A minibinder for an SseB N-terminal domain protein

The target was an SseB protein N-terminal domain-containing protein from Comamonadaceae, or possibly one domain of it: MRQPFEPLNDLERALVAALQSQIPVATFVQTLLSATVYVLTDRDSQAGGVWDHGATPMVLADAKKTPFLALFTAPERADAWSKRQTTFGFGRSTDLARLLKGMAPEQGIVINPGLPAGFEMQPATVAQLRAQVG

The starting design was a minibinder of 81 residues: QSALELLEEIAEEGRPATLEEAKEIFEEMEESQDGDWEMSDKNIEKAAREFIERARGKSLEEMKEIAEELVEKKEDAALEQ

Structure prediction before any mutation:
Amino acid sequence: MRQPFEPLNDLERALVAALQSQIPVATFVQTLLSATVYVLTDRDSQAGGVWDHGATPMVLADAKKTPFLALFTAPERADAWSKRQTTFGFGRSTDLARLLKGMAPEQGIVINPGLPAGFEMQPATVAQLRAQVG
Amino acid sequence: QSALELLEEIAEEGRPATLEEAKEIFEEMEESQDGDWEMSDKNIEKAAREFIERARGKSLEEMKEIAEELVEKKEDAALEQ
Repeated sequence: MRQPFEPLNDLERALVAALQSQIPVATFVQTLLSATVYVLTDRDSQAGGVWDHGATPMVLADAKKTPFLALFTAPERADAWSKRQTTFGFGRSTDLARLLKGMAPEQGIVINPGLPAGFEMQPATVAQLRAQVG
Repeated sequence: QSALELLEEIAEEGRPATLEEAKEIFEEMEESQDGDWEMSDKNIEKAAREFIERARGKSLEEMKEIAEELVEKKEDAALEQ
């Protein structure tokens, strides 16, 4: 059976391996904690980080209105969202650890929303990860 | 009141949209889209504020284009005729 998702980097190879049960999900999450991820925001960040100068990241909601910060494993994975809307049209790579420290409380994380190789973390899980990077 | 009716009213009166009107337009547009994910309330407000600035003094058709550009998902076959 053929995979519909061709990985572009080591993070994506780990994601696919975890989705196929070839490595533990916990191993993938540890890879995430040291990974660079791609995020969409409403303004071009200067030489500083994503959180500088009031940039607002794209945050999605599920059917329960729970907020999830949208992250992407590669810039190409954000293409559909960048075409869908122009409000959050600026892309930037950044360390997940830095994003965790700056995130609003009680937000989840959704990786690759709308794609076959995606991953969701509930707010409680994100809070646990944030405590680890402290 | 539908998003189209609000846009028609704003254009006919030749006035700027209020923040509440812009949010209502985008909330309805998000509800009509196919998919598991929608913009959060805070992101809707950001889009609404941008709409107000860009739509100032625009025609109805221009306002529709701006609103669709800011929020609406476009798919070749999935949205409408």

All the structures and binding effects that follow were computed, and none was measured.

The site ran along the target's strand from V59 to D62. The binder paired its backbone with that strand through E38 and S40, and set W37 into a largely hydrophobic patch that included the target's L60, F68 and W81. Nearby, the target's stretch from R84 to F88 faced the binder's helices, and its charged D42, K65 and E120 also lined the site. Each round made one or two substitutions in the working design, meaning the best design so far, and was judged against it.

Round 1 was E30K/S40E, and following this change the complex with the target was predicted to be less stable. The binder's E30 had formed a salt bridge with target R84, while its S40 had rested against target V59 and hydrogen bonded to that residue's backbone. The variant could not be placed reliably. Charge repulsion at 30 or crowding at 40 could each have been responsible.

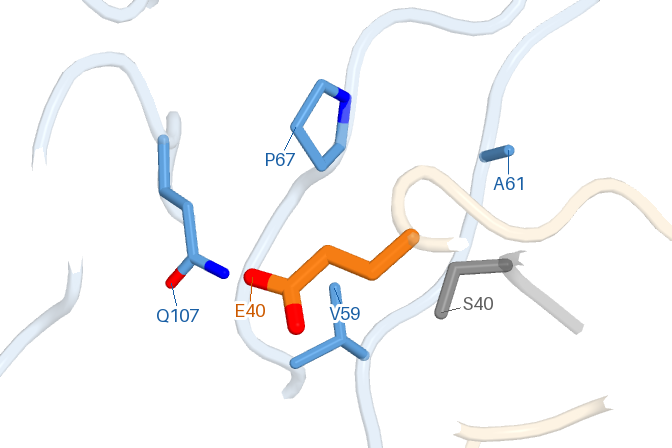
S40E near target V59 and A61, overlaid on the earlier design's pose, with the old side chain gray, the new one orange and target residues blue. These views use one predicted model apiece and draw its polar contacts as dashes; the text goes by what most predictions agree on, which may be fewer bonds.

Round 2 examined W37R, which diminished predicted binding. The tryptophan had lain against the target's L60, A61, D62, F68, W81, V110, P113 and E120, and with arginine no dependable arrangement emerged. A flexible, charged side chain was probably a poor replacement for a broad ring on so much nonpolar surface.

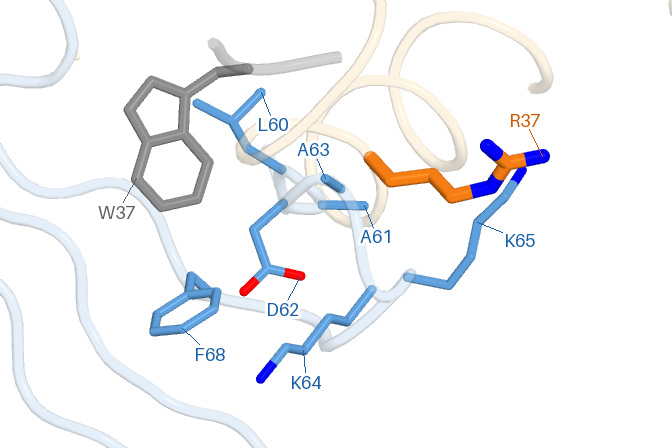
W37R overlaid on the earlier design's pose, with target L60, A61, D62 and F68.

In round 3, modelled engagement of the target by the N43D/E69R variant waned. The binder's N43 had hydrogen bonded to the backbone of target P57 and V59, and its E69 had paired backbones with target T86. The new contacts were uncertain. Aspartate lacks the amide that lets asparagine donate hydrogen bonds, which made N43D a plausible cause, though it was not tested alone.

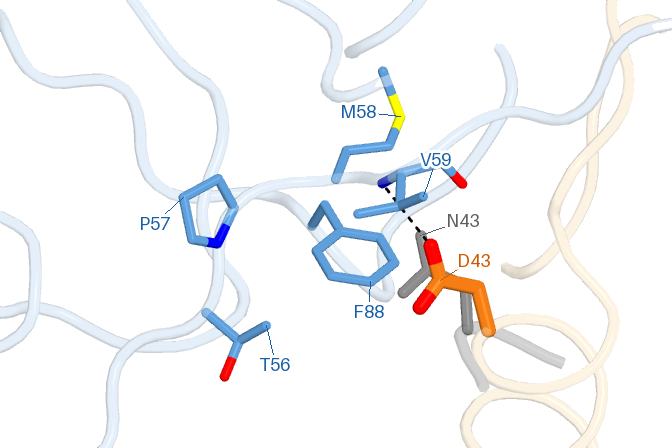
N43D among target P57, M58, V59 and F88.

Carrying E30Q/S40A in round 4, the binder was expected to attach less firmly, and its position became unclear. These were mild substitutions, yet glutamine removed the charge that had paired with target R84, and alanine removed the hydroxyl that had reached the backbone of target V59. Either loss may have mattered.

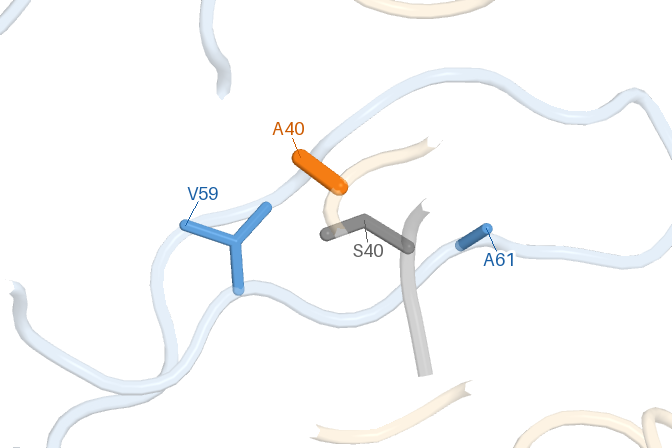
S40A beside target V59 and A61.

Round 5 took E30K alone, after which the computed complex was less stable. The variant had no trustworthy placement, but swapping the acidic partner of target R84 for lysine would be expected to turn attraction into repulsion. This substitution was therefore enough to do harm without the S40E of round 1.

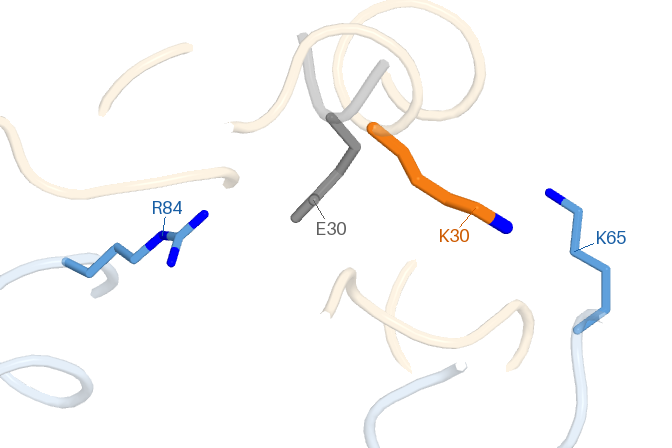
E30K with target K65 and R84.

Round 6 looked at V71Q, and predicted binding was reduced by it. The valine had only grazed the target's R84 and Q85, and the glutamine variant settled into no clear binding mode. The contacts did not explain this loss.

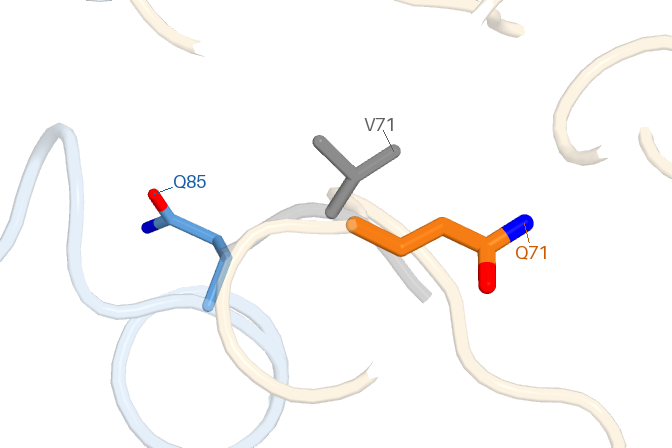
V71Q near target Q85.

In round 7, predicted engagement by the K46Y variant persisted about unchanged. The lysine had leaned on target D42 and F88, forming a salt bridge with D42 while sitting close to the target's positive R43. Tyrosine hydrogen bonded to D42 and lay against D42, T87 and F88. Elsewhere, the backbone bond between binder E69 and target T86 disappeared. Gains and losses seemed to cancel, and the starting sequence remained the working design.

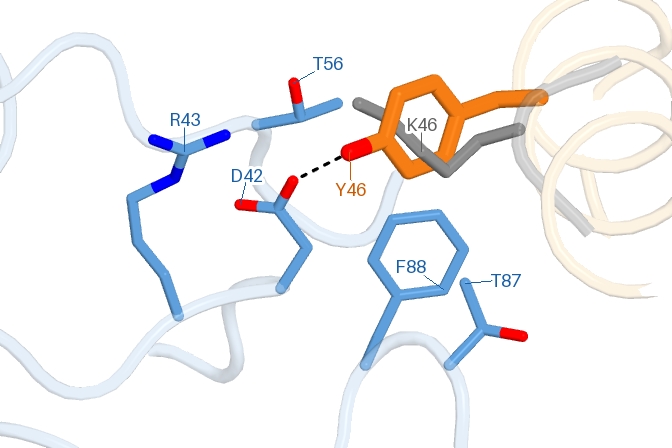
K46Y with target D42, R43, T87 and F88.

With D36K/E38R in round 8, the binder was predicted to attach more firmly. Its D36 had hardly reached the target, whereas K36 formed a salt bridge with target E120. Its R38 kept the backbone pairing with target A61 but gave up the salt bridge to target K65, which paired with binder D41 instead. Binder M39 lost touch with target Q85. The new charge pairs were a likely source of the gain, although neither substitution was isolated. Both entered the working design.

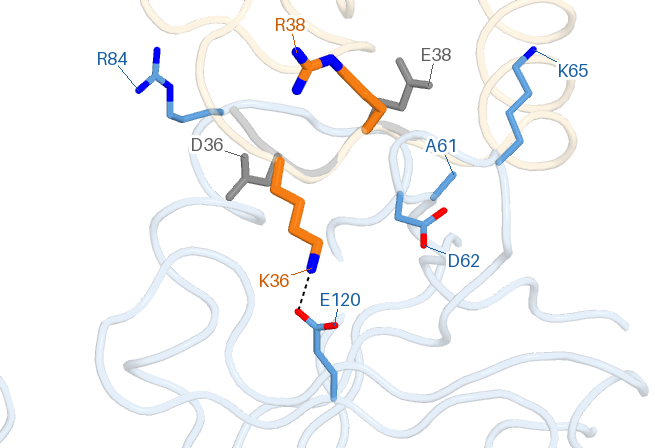
D36K/E38R with target A61, D62, K65 and E120.

Following K36Y/L70Y in round 9, the modelled complex was less stable, and its geometry was unresolved. Tyrosine at 36 could not keep the salt bridge to target E120. The binder's L70 had hydrogen bonded to target T87 through its backbone, and a bulky ring might have disturbed that fit. The two effects could not be separated.

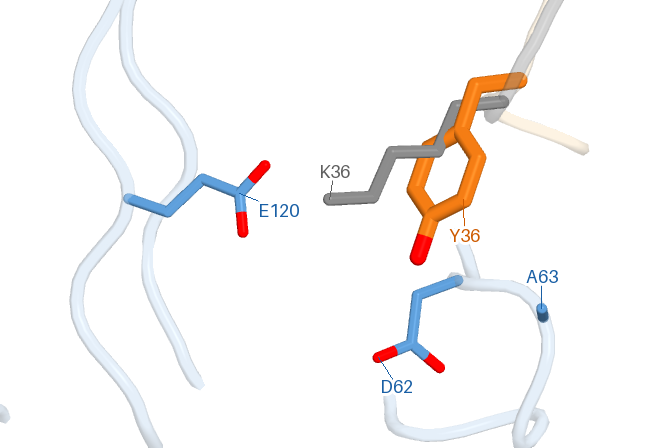
K36Y near target D62, A63 and E120.

Round 10 examined R38Y/K73R, which lowered predicted binding. The binder's R38 had paired with target A61 through its backbone, and its K73 had merely brushed target R84. In principle the new residues could have done the same, but no reliable complex emerged, so the cause stayed open.

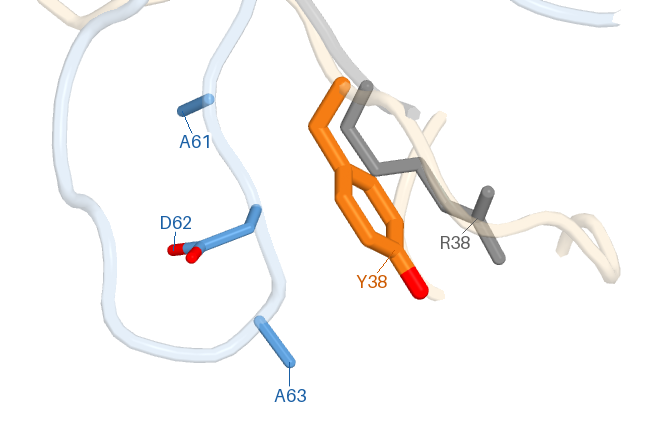
R38Y beside target A61, D62 and A63.

In round 11, computed engagement by the W37R/S40V variant waned sharply, leaving no credible placement. The pair removed both the ring that had covered the target's hydrophobic patch and the hydroxyl that had bonded to target V59. W37R had already been harmful alone, and a branched valine so near the paired strands may have added to the damage.

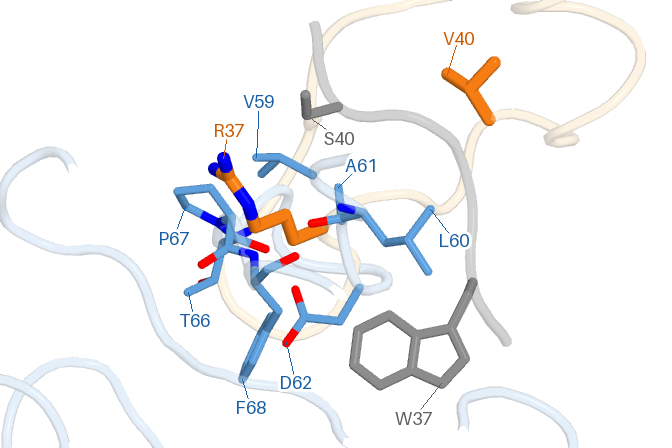
W37R/S40V overlaid on the earlier design's pose, with target V59, L60, A61 and F68.

Carrying E72G in round 12, the binder was predicted to attach far more firmly. Glutamate and glycine alike made only glancing contact with the target's R84 and Q85. Elsewhere, binder M39 regained target Q85, binder D41 lost its salt bridge to target K65, and binder E69 no longer nestled against target T86. These shifts did not explain so large a gain. Perhaps glycine let the binder's loop adopt a more comfortable backbone shape. E72G was carried forward.

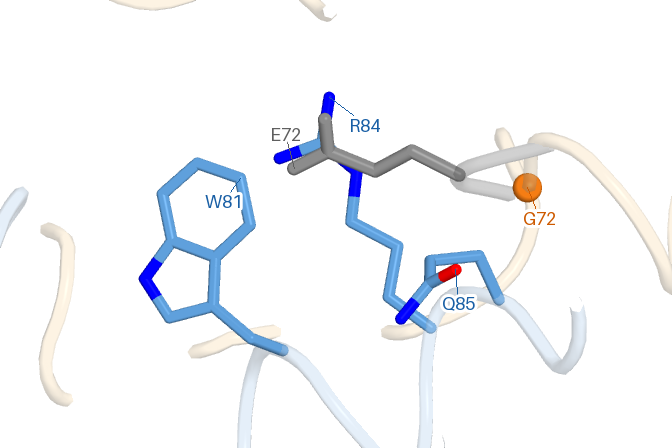
E72G with target W81, R84 and Q85.

After M39T in round 13, the predicted complex was far less stable. The methionine had stretched to the target's Q85 and F88, and the threonine variant could not be positioned with confidence. Being shorter, branched and more polar, threonine probably could not fill the space beside the ring of F88.

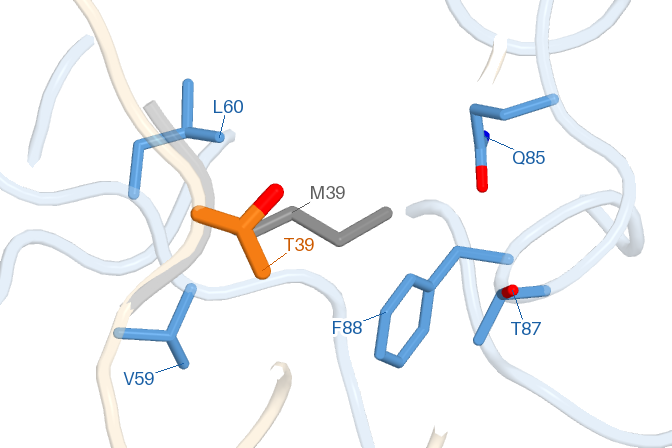
M39T among target V59, L60, Q85 and F88.

Round 14 tested A47S/L70V, and modelled binding was diminished. The binder's A47 and L70 had both rested against target T87. Serine at 47 hydrogen bonded to T87 instead, as did binder E50, and binder M39 picked up target M58. Valine at 70, however, only skimmed the target and lost the backbone bond to T87. The added polar contacts apparently did not make up for the lost fit, though the blame could not be assigned to one substitution.

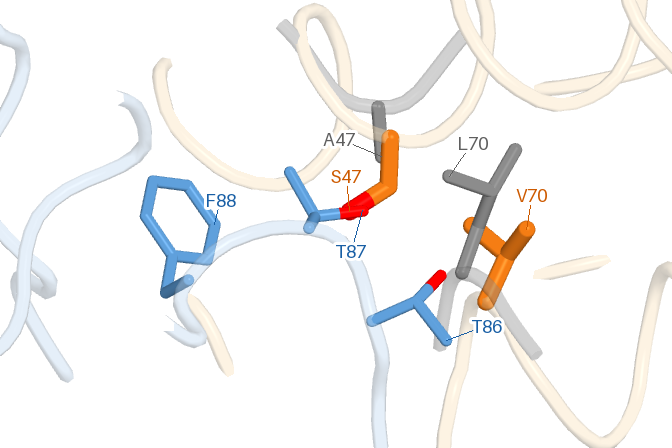
A47S/L70V with target T86, T87 and F88.

In round 15, predicted engagement by the R38K/K46R variant intensified. The binder's K38 kept the backbone pairing with target A61, and its R46, like the lysine before it, lay against target D42 and F88 and formed a salt bridge with D42. The unchanged contacts offered no explanation. Arginine's flat, charged end may have suited a carboxylate beside an aromatic ring, but position 38 could equally have contributed. Both substitutions joined the working design.

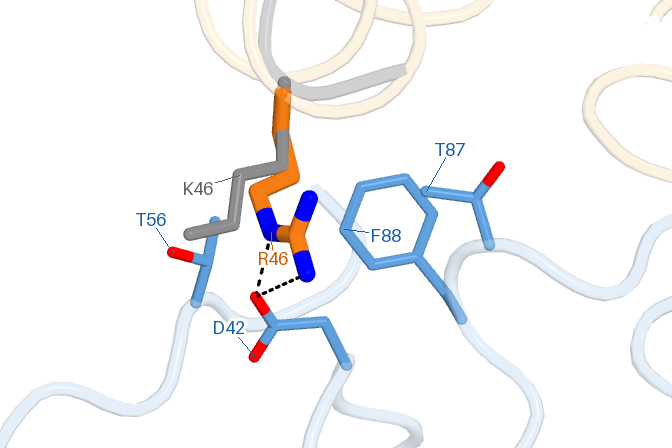
K46R with target D42, T56, T87 and F88.

Bearing Q33G/N43E in round 16, the binder was expected to hold far less firmly, and no convincing bound structure was found. Glycine removed the side chain of Q33, which had hydrogen bonded to target R84. At 43, a longer, charged glutamate replaced an amide that had bonded to the target's backbone while tucked against its M58, V59 and F88. As in round 3, an acid there was suspect but was not the only change.

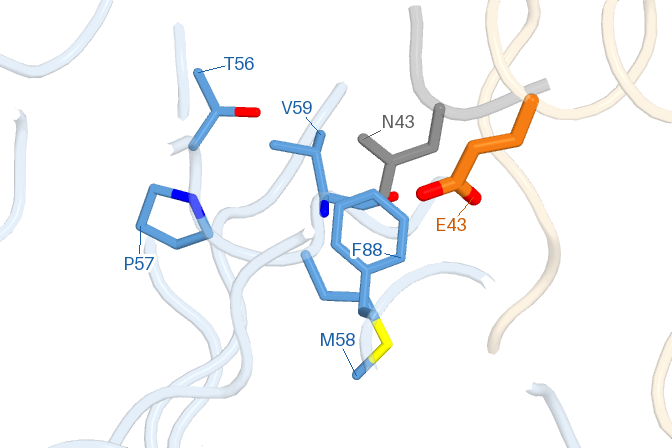
N43E among target P57, M58, V59 and F88.

Following L70H in round 17, the computed complex was much less stable. Histidine made a hydrogen bond of its own to target T87, but leucine's backbone bond and close packing with that residue were gone. Binder M39 also lost target Q85, and binder R46 came near the like charge of target R43. A polar contact seemed a poor trade for leucine's nonpolar fit.

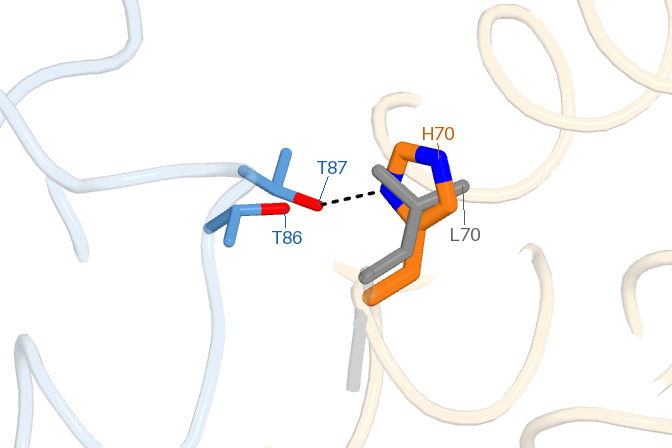
L70H beside target T86 and T87.

In round 18, modelled engagement by the L70I variant fell steeply. Isoleucine scarcely reached the target's Q85, T86 and T87, losing both the packing and the backbone bond that leucine had made with T87. Binder E50 gained hydrogen bonds to T86 and T87, but the binder's M39, A47 and E69 lost contacts with Q85, T87 and T86, respectively. Because isoleucine is about as hydrophobic as leucine, this pointed to shape: like valine, it branches next to the backbone.

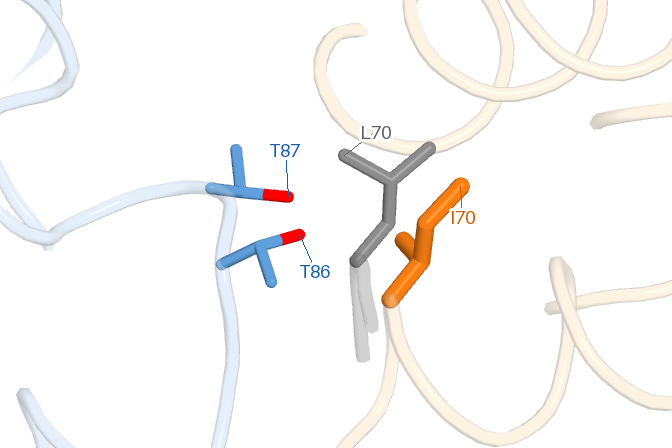
L70I beside target T86 and T87.

The best design overall came from round 15, carried D36K/E38K/K46R/E72G, and was predicted to bind far better than the start: QSALELLEEIAEEGRPATLEEAKEIFEEMEESQDGKWKMSDKNIERAAREFIERARGKSLEEMKEIAEELVGKKEDAALEQ

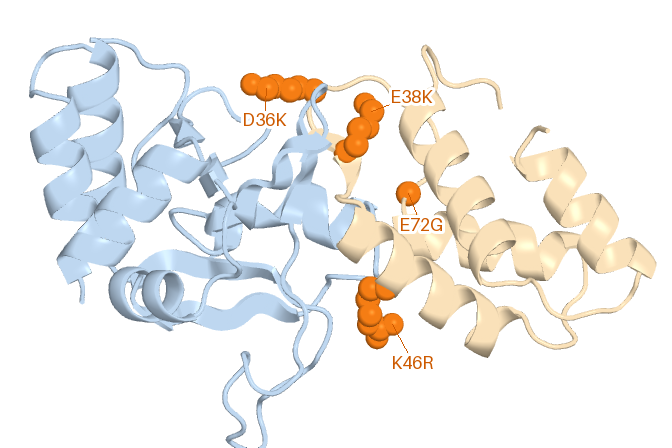
The whole final complex, with the target pale blue, the binder pale orange and the side chains that differ from the start as orange spheres.

So what did this target want from a binder? The predictions favored backbone pairing with its V59 and A61 through binder positions 40 and 38, supported by a large aromatic W37 on the hydrophobic patch and a long, nonpolar M39 against target Q85 and F88. They also favored leucine at binder position 70, against target T87. The binder's small S40 and its amides Q33 and N43 supplied hydrogen bonds that looked worth keeping, although they were only ever changed alongside another residue.

Around that core, the predictions favored positive side chains at binder positions 36 and 46, facing target E120 and D42, together with lysine at 38 and glycine at 72. Tyrosine was tolerated at 46. They went against arginine at 37, threonine at 39, histidine or isoleucine at 70, glutamine at 71 and, less certainly, acids at 43. Lysine at 30 was also disfavored, although E30's salt bridge was not among the final contacts. Finally, new hydrogen bonds to target T87 never improved predicted binding when they came at the cost of leucine's close fit.